Researcher: What surface of the target does the binder cover?

Modeller: A group of helices and a connecting loop, bearing both hydrophobic and charged side chains. The target is an RNA polymerase sigma factor 70 region 4 type 2 domain-containing protein from Streptosporangiales, possibly just one domain of it.

Researcher: The target sequence is: MGEAMDMLADSDRELLALTLWEGLDPGEIATVLGCSRNAVRIRLHRARKRFAKALEKTRPSAAGFASRPLIEKESG

Our starting antibody Fv is: VH: EVQLQQSGAELVKPGASVKISCKASGYIFIFHYMNWVKQSRGKSLEWIGYINPLNDRTNYNQRFKGKATLTVDKSSSTAYIQLNSLTSEDSAVYYCARSDLDDPLTMDYWGQGTSVTVSS VL: DIVMTQTTSSLSASLGDRVTISCRASQDLSKFLNWYQQKPDGTVKLLLYYASSLQSGVPSRFSGSGSGTDYSLTISNLEPEDIATYYCQQDINRPVTFGGGTKLEIK

The predicted pose of the binder on its target:
Amino acid sequence: MGEAMDMLADSDRELLALTLWEGLDPGEIATVLGCSRNAVRIRLHRARKRFAKALEKTRPSAAGFASRPLIEKESG
Amino acid sequence: EVQLQQSGAELVKPGASVKISCKASGYIFIFHYMNWVKQSRGKSLEWIGYINPLNDRTNYNQRFKGKATLTVDKSSSTAYIQLNSLTSEDSAVYYCARSDLDDPLTMDYWGQGTSVTVSS
Amino acid sequence: DIVMTQTTSSLSASLGDRVTISCRASQDLSKFLNWYQQKPDGTVKLLLYYASSLQSGVPSRFSGSGSGTDYSLTISNLEPEDIATYYCQQDINRPVTFGGGTKLEIK
């Protein structure tokens, strides 16, 4: 996880940290960033997609997560 | 495929507690909120709250504070709801339902539901 | 709390019909409204989100429209598997609230 986070642009890392660490939903993030809830929703969706790709690139080190799928977005 | 498998039906006495499980598979558990929803017989759906599985932070409907406690076990990808001090008003079907981080109050996949009957 | 009203609690229609189910909110939702289908066996599925966006795997005969406080779900070419109760749900404010449901029956 930490390796994959480091591969992201600063703005993506900030959005994911606000969600995962601070537990903020898109409405709360919108207030913090001074933008619309829908803009946060779109940006966070894109950040999640880029993070999932970054996790795939670190898969050899992530083999210990064998039963956790990384395919949610591709199945949808 | 995304699946949410809930534990079986419960028949309990007034004043007791019950804990319902919701085992998730087919997705990254920590990237989704887990919501819980109550449906009393012949009535609409009531949102209980959600939990963030990564950090255990919760968001409750005020009506269920003190009644419901949401927890997760990340190692087993399982969410739980515990209902305390049961009365006949707690008799209902309880659903778990996940939501994405980018749309936390849109519940895209639901468990099959767990019936709780409080006999008096 | 935002009150969600589905004035039609039960609706009967024939196979192949076009059916519209209405939902009204006590305040502006800015399209933050979802539709769910609950089958008679209790199975619940998301149909539409953000008023009109179709969830993956949902047949295109389902569509949504509306803005502000007034929203609707339309089912074209009604099929037997569409026997269900349909709920609208706002996701703009916590607590999340649901409409009372509209039960759809096939004649």

Modeller: H: and L: mark the antibody's heavy and light chains, each numbered sequentially, and unprefixed residues are the target's. Every structure and outcome here comes from prediction, with nothing measured in a lab. Each candidate is built on the best design so far and compared with it.

Researcher: What about H:Gly26→Ser in CDR-H1 with H:Leu101→Ala in CDR-H3?

Modeller: The pair is predicted to be deleterious, so the start stays. Neither design can be placed reliably on the target, leaving no contacts to explain why.

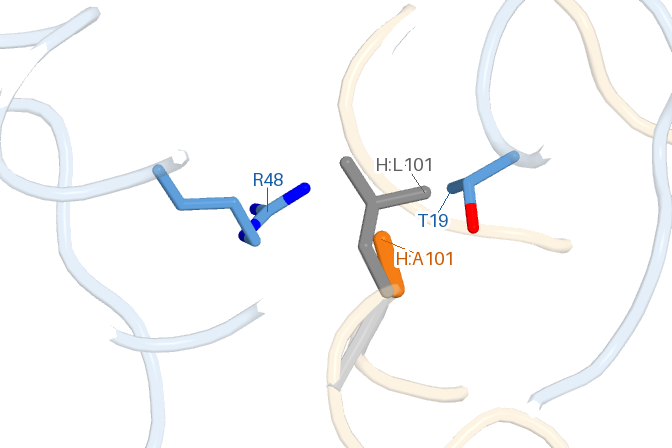
H:Leu101→Ala near Thr19 and Arg48, with the old binder laid onto the new pose, the old side chain gray, the new orange and the target's residues blue. Dashes in these pictures mark polar contacts in a single prediction; a bond that most other predictions lack is treated as absent in the text.

Researcher: And H:Asn52→Phe and H:Asn55→Ala in CDR-H2, with H:Asp100→Glu in CDR-H3?

Modeller: These are predicted to be beneficial and are carried forward. A credible pose emerges: H:Phe52 rests against Leu20, H:Ala55 grazes Leu20, Trp21 and Gly23, and H:Glu100 forms a salt bridge with Arg48. Hydrophobic cover and a longer acid may both help.

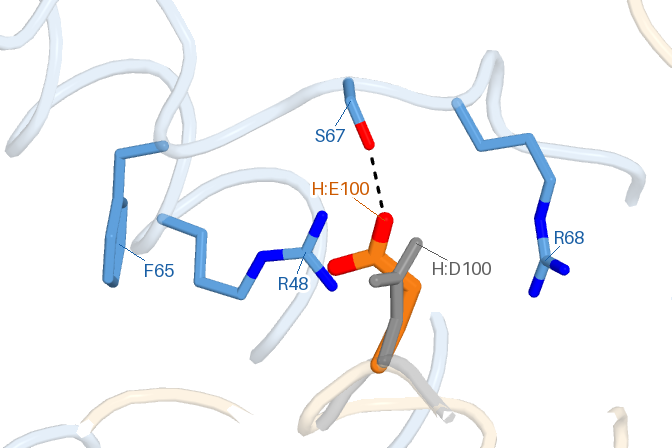
H:Asp100→Glu near Arg48 and Arg68, with the old binder laid onto the new pose.

Researcher: How do H:Tyr33→Trp in CDR-H1 and H:Asn59→Leu in CDR-H2 fare?

Modeller: They are predicted to be beneficial, and both stay. Tyrosine only skims the target's loop, whereas the broader tryptophan lies against Thr19, Leu24 and Asp25. H:Leu59 brushes Asp25 and Glu28, where asparagine has no lasting contact. Fuller coverage of the loop probably helps.

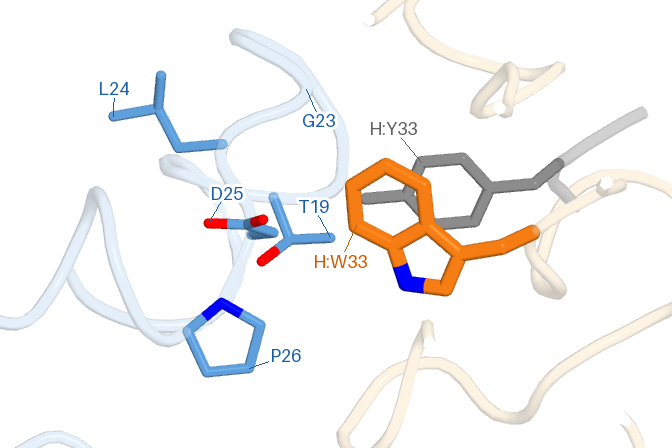
H:Tyr33→Trp beside Thr19, Leu24 and Asp25.

Researcher: What of H:Ile28→Ser with H:Phe31→Trp, both in CDR-H1?

Modeller: The prediction is strongly deleterious, so they are dropped. H:Ile28 has no stable contact, but H:Phe31 sits among Met1, Leu20, Phe51 and Leu55. With the swaps the pose becomes unreliable, perhaps because tryptophan overfills that hydrophobic patch.

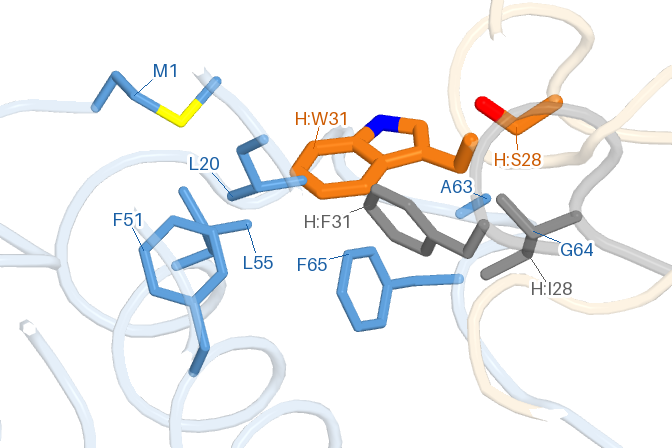
H:Phe31→Trp and H:Ile28→Ser near Leu20, Phe51 and Leu55.

Researcher: Suppose we pair H:Phe31→Ala with the framework swap L:Tyr49→Asp?

Modeller: That is predicted to be deleterious and is set aside. Alanine gives up the patch and meets Phe65 instead, while L:Asp49 just reaches Lys73, replacing a tyrosine with no regular partner. A methyl group may be too small for the patch, though either swap could be responsible.

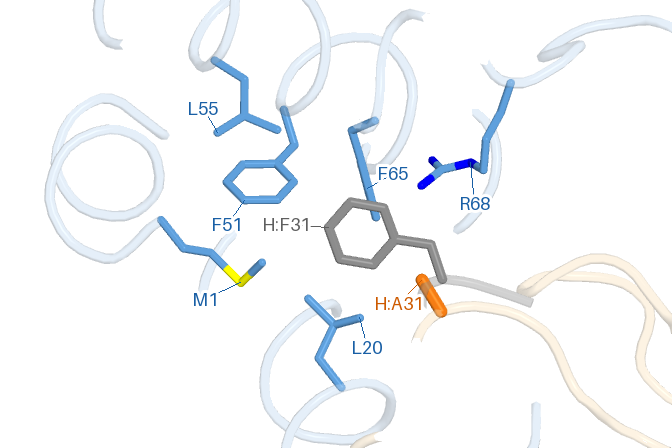
H:Phe31→Ala near Leu20, Phe51 and Phe65.

Researcher: And H:Arg57→Asn in CDR-H2 with L:Tyr49→Ile?

Modeller: This candidate is predicted to be strongly deleterious and goes no further. Asparagine keeps arginine's hydrogen bond to the Gly23 backbone but, being uncharged, loses the salt bridge to Glu28. That loss plausibly matters, although L:Ile49, now against Ile71, could also contribute.

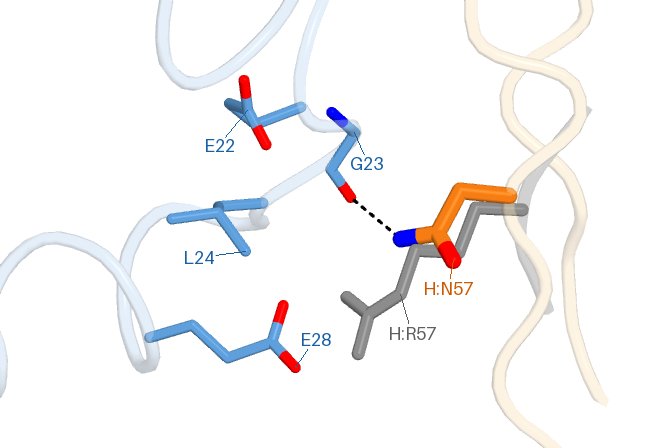
H:Arg57→Asn beside Gly23 and Glu28.

Researcher: What happens with H:Asp103→Glu and H:Thr106→Ser in CDR-H3?

Modeller: A beneficial effect is predicted, giving a new best design so far. The longer acid keeps the salt bridge to Arg41, and serine gains a hydrogen bond to Arg68 that threonine lacks. Other contacts form along the target's C-terminal stretch, so the cause is hard to assign.

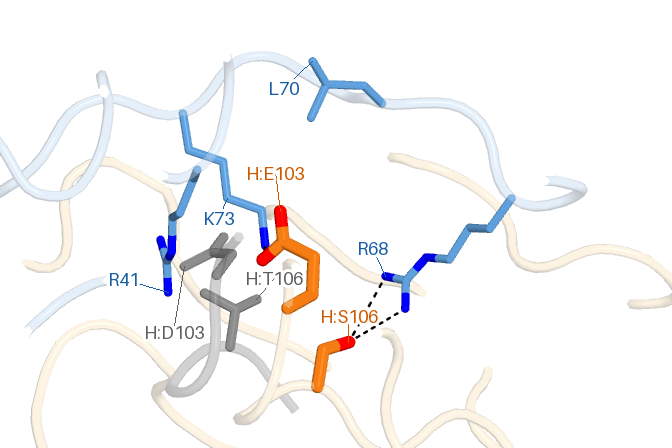
H:Asp103→Glu and H:Thr106→Ser near Arg41 and Arg68.

Researcher: How about H:Leu59→Val with L:Tyr49→Phe?

Modeller: They come out as deleterious in the prediction, and neither is kept. By now H:Leu59 leans on Asp25 and Glu28, and L:Tyr49 on Arg68 and Ile71. Both replacements lose those contacts, valine perhaps because it is shorter.

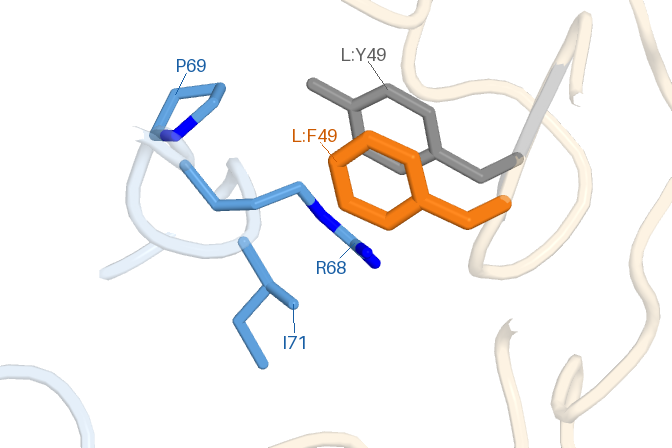
L:Tyr49→Phe near Arg68 and Ile71.

Researcher: And H:Leu54→Ile in CDR-H2 with L:Tyr49→Glu?

Modeller: The predicted effect is deleterious, so both are discarded. Isoleucine holds Leu20 and Trp21 but loses Met1. Glutamate gains salt bridges to Arg68 and Lys73, while L:Phe32 slips off Arg41. New charge pairs need not improve a design, and the contacts give no clear cause.

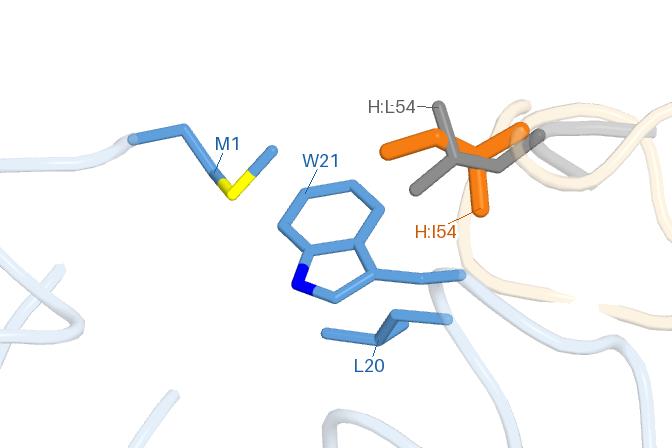
H:Leu54→Ile beside Met1, Leu20 and Trp21.

Researcher: What about H:Phe52→Arg with H:Asp102→Leu in CDR-H3?

Modeller: These are predicted to be severely deleterious and are left behind. H:Phe52 covers Thr19 and Leu20, while H:Asp102 touches Leu44, hydrogen bonds to His45 and pairs with Arg48. After the swaps no dependable pose remains. A charge against Leu20, or a hydrocarbon facing Arg48, could each explain that.

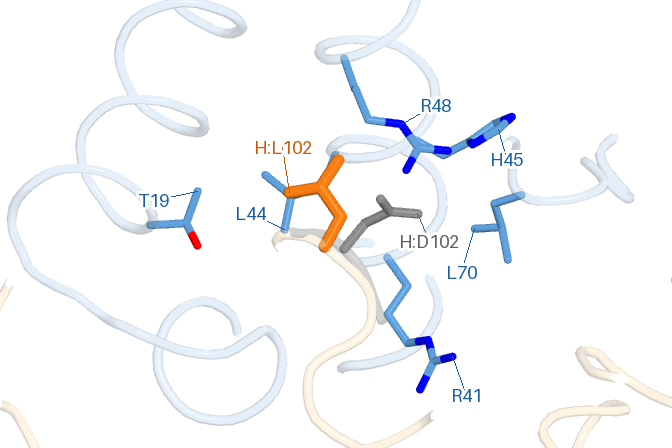
H:Asp102→Leu near Leu44, His45 and Arg48.

Researcher: And H:Phe31→Leu with H:Leu105→Gly in CDR-H3?

Modeller: The prediction is beneficial, and both join the best design so far. H:Leu31 keeps only Phe51 of phenylalanine's partners, and neither residue at H:105 holds a contact. L:Phe32 leaves Lys73 and gains Arg37 and Asn38. Glycine may let the loop settle differently, but the contacts don't show which swap helps.

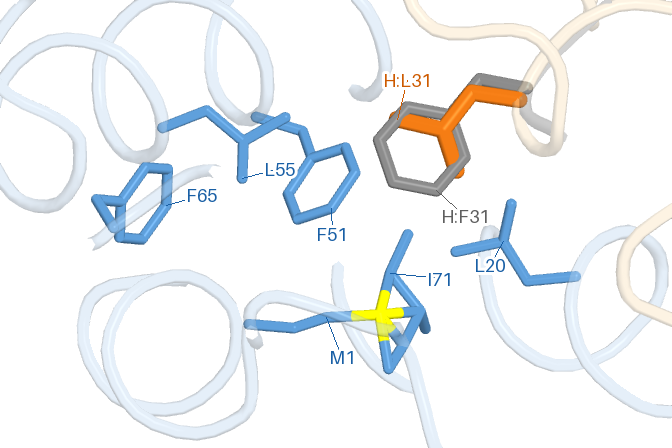
H:Phe31→Leu near Leu20, Phe51 and Leu55.

Researcher: What do H:Leu101→Ile and H:Pro104→Ala do, with L:Ile92→Ser in CDR-L3?

Modeller: Together they are predicted to be neutral and are not adopted. H:Ile101 retains Thr19 and Leu20, trading Leu16 and Leu44 for Arg48. H:Ala104 meets Pro26 as proline does, and either residue at L:92 only grazes Arg37.

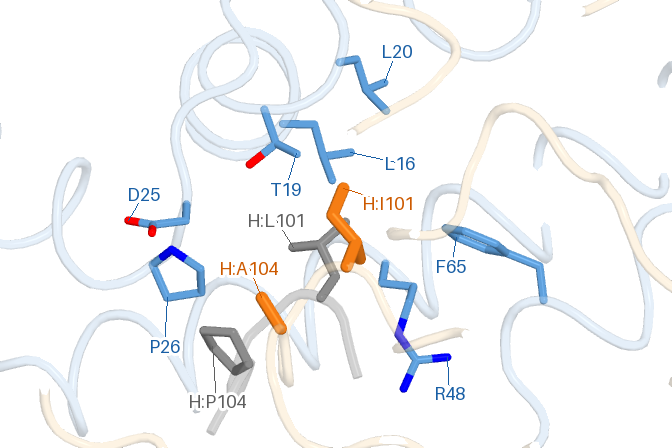
H:Leu101→Ile and H:Pro104→Ala near Thr19, Leu20, Pro26 and Arg48.

Researcher: And just H:Leu101→Ile with L:Ile92→Ser?

Modeller: Again the prediction is neutral, and the best design so far stands. Isoleucine touches Thr19 and Arg48, losing Leu16, Leu20 and Leu44. L:Ser92 drifts from Arg37, which pairs with L:Asp91, so gains may offset losses.

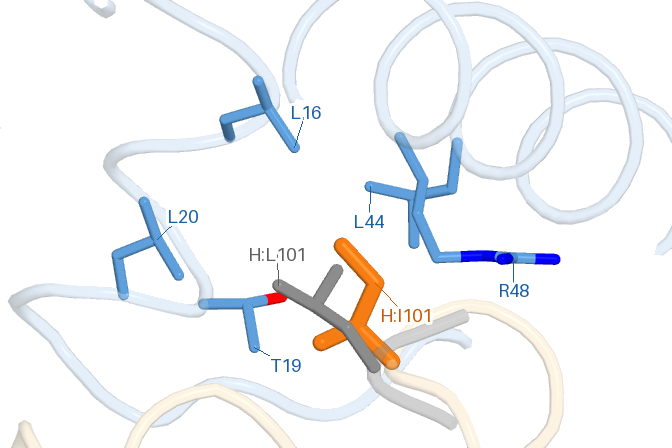
H:Leu101→Ile among Leu16, Thr19, Leu20, Leu44 and Arg48.

Researcher: How does H:Asp102→Leu fare with L:Phe32→Asn in CDR-L1?

Modeller: A large deleterious effect is predicted, so neither stays. The swaps remove the acid facing His45 and Arg48 and the ring spanning Arg37, Asn38 and Arg41, and the pose becomes uncertain. Both candidates with H:Leu102 behave this way, which suggests the acid matters, though it never changes alone.

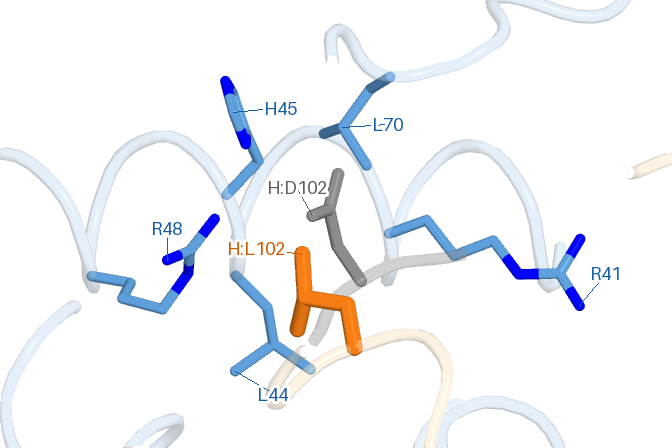
H:Asp102→Leu near Arg41, His45 and Arg48.

Researcher: And H:Pro104→Ala with H:Ser106→Thr?

Modeller: This is predicted to be neutral and is not taken up. Alanine only brushes Asp25 and Pro26, where proline rests on Pro26. H:Ser106 no longer bonds to Arg68, so threonine has little to disturb.

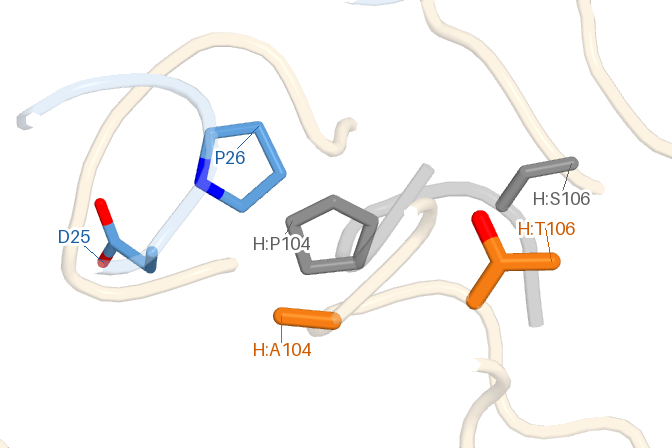
H:Pro104→Ala and H:Ser106→Thr, with Asp25 and Pro26 drawn.

Researcher: Which design is best overall?

Modeller: The one completed by H:Phe31→Leu and H:Leu105→Gly. It is predicted to be far better than the start, with a confidently modelled interface.

Its sequence is: VH: EVQLQQSGAELVKPGASVKISCKASGYIFILHWMNWVKQSRGKSLEWIGYIFPLADRTLYNQRFKGKATLTVDKSSSTAYIQLNSLTSEDSAVYYCARSELDEPGSMDYWGQGTSVTVSS VL: DIVMTQTTSSLSASLGDRVTISCRASQDLSKFLNWYQQKPDGTVKLLLYYASSLQSGVPSRFSGSGSGTDYSLTISNLEPEDIATYYCQQDINRPVTFGGGTKLEIK

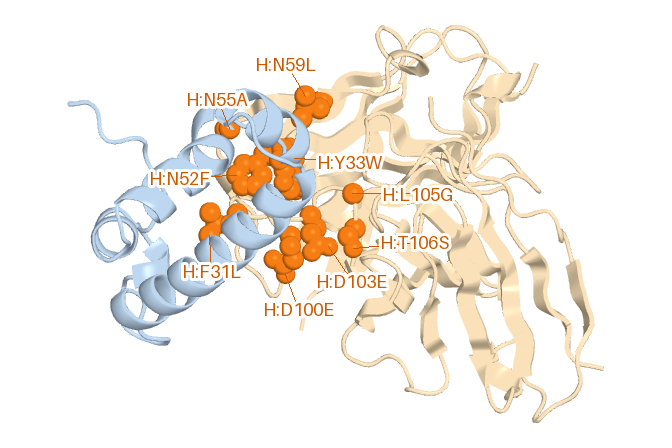
The final complex, with the target pale blue, the binder pale orange and side chains that differ from the start as orange spheres.

Researcher: So what does this target want from a binder?

Modeller: The predictions favor acids at H:100, H:102 and H:103 facing Arg48, His45 and Arg41, with aromatic L:Phe32 and L:Tyr50 against Arg41 and Asn38. The acidic Asp25 and Glu28 suit positive partners, H:Arg57 and L:Arg94, plus a hydrogen bond from H:Tyr50. Around Thr19, Leu20 and the loop, they favor hydrophobic bulk: H:Trp33, H:Phe52, H:Leu54, H:Leu59, and leucine or isoleucine at H:101. A medium-sized hydrophobic residue at H:31 meets Phe51.

Since the swaps come in groups, the cautions are inferences. The predictions argue against removing the charge at H:57 or H:102, putting tryptophan or alanine at H:31, placing arginine at H:52, and replacing L:Phe32 or L:Tyr49.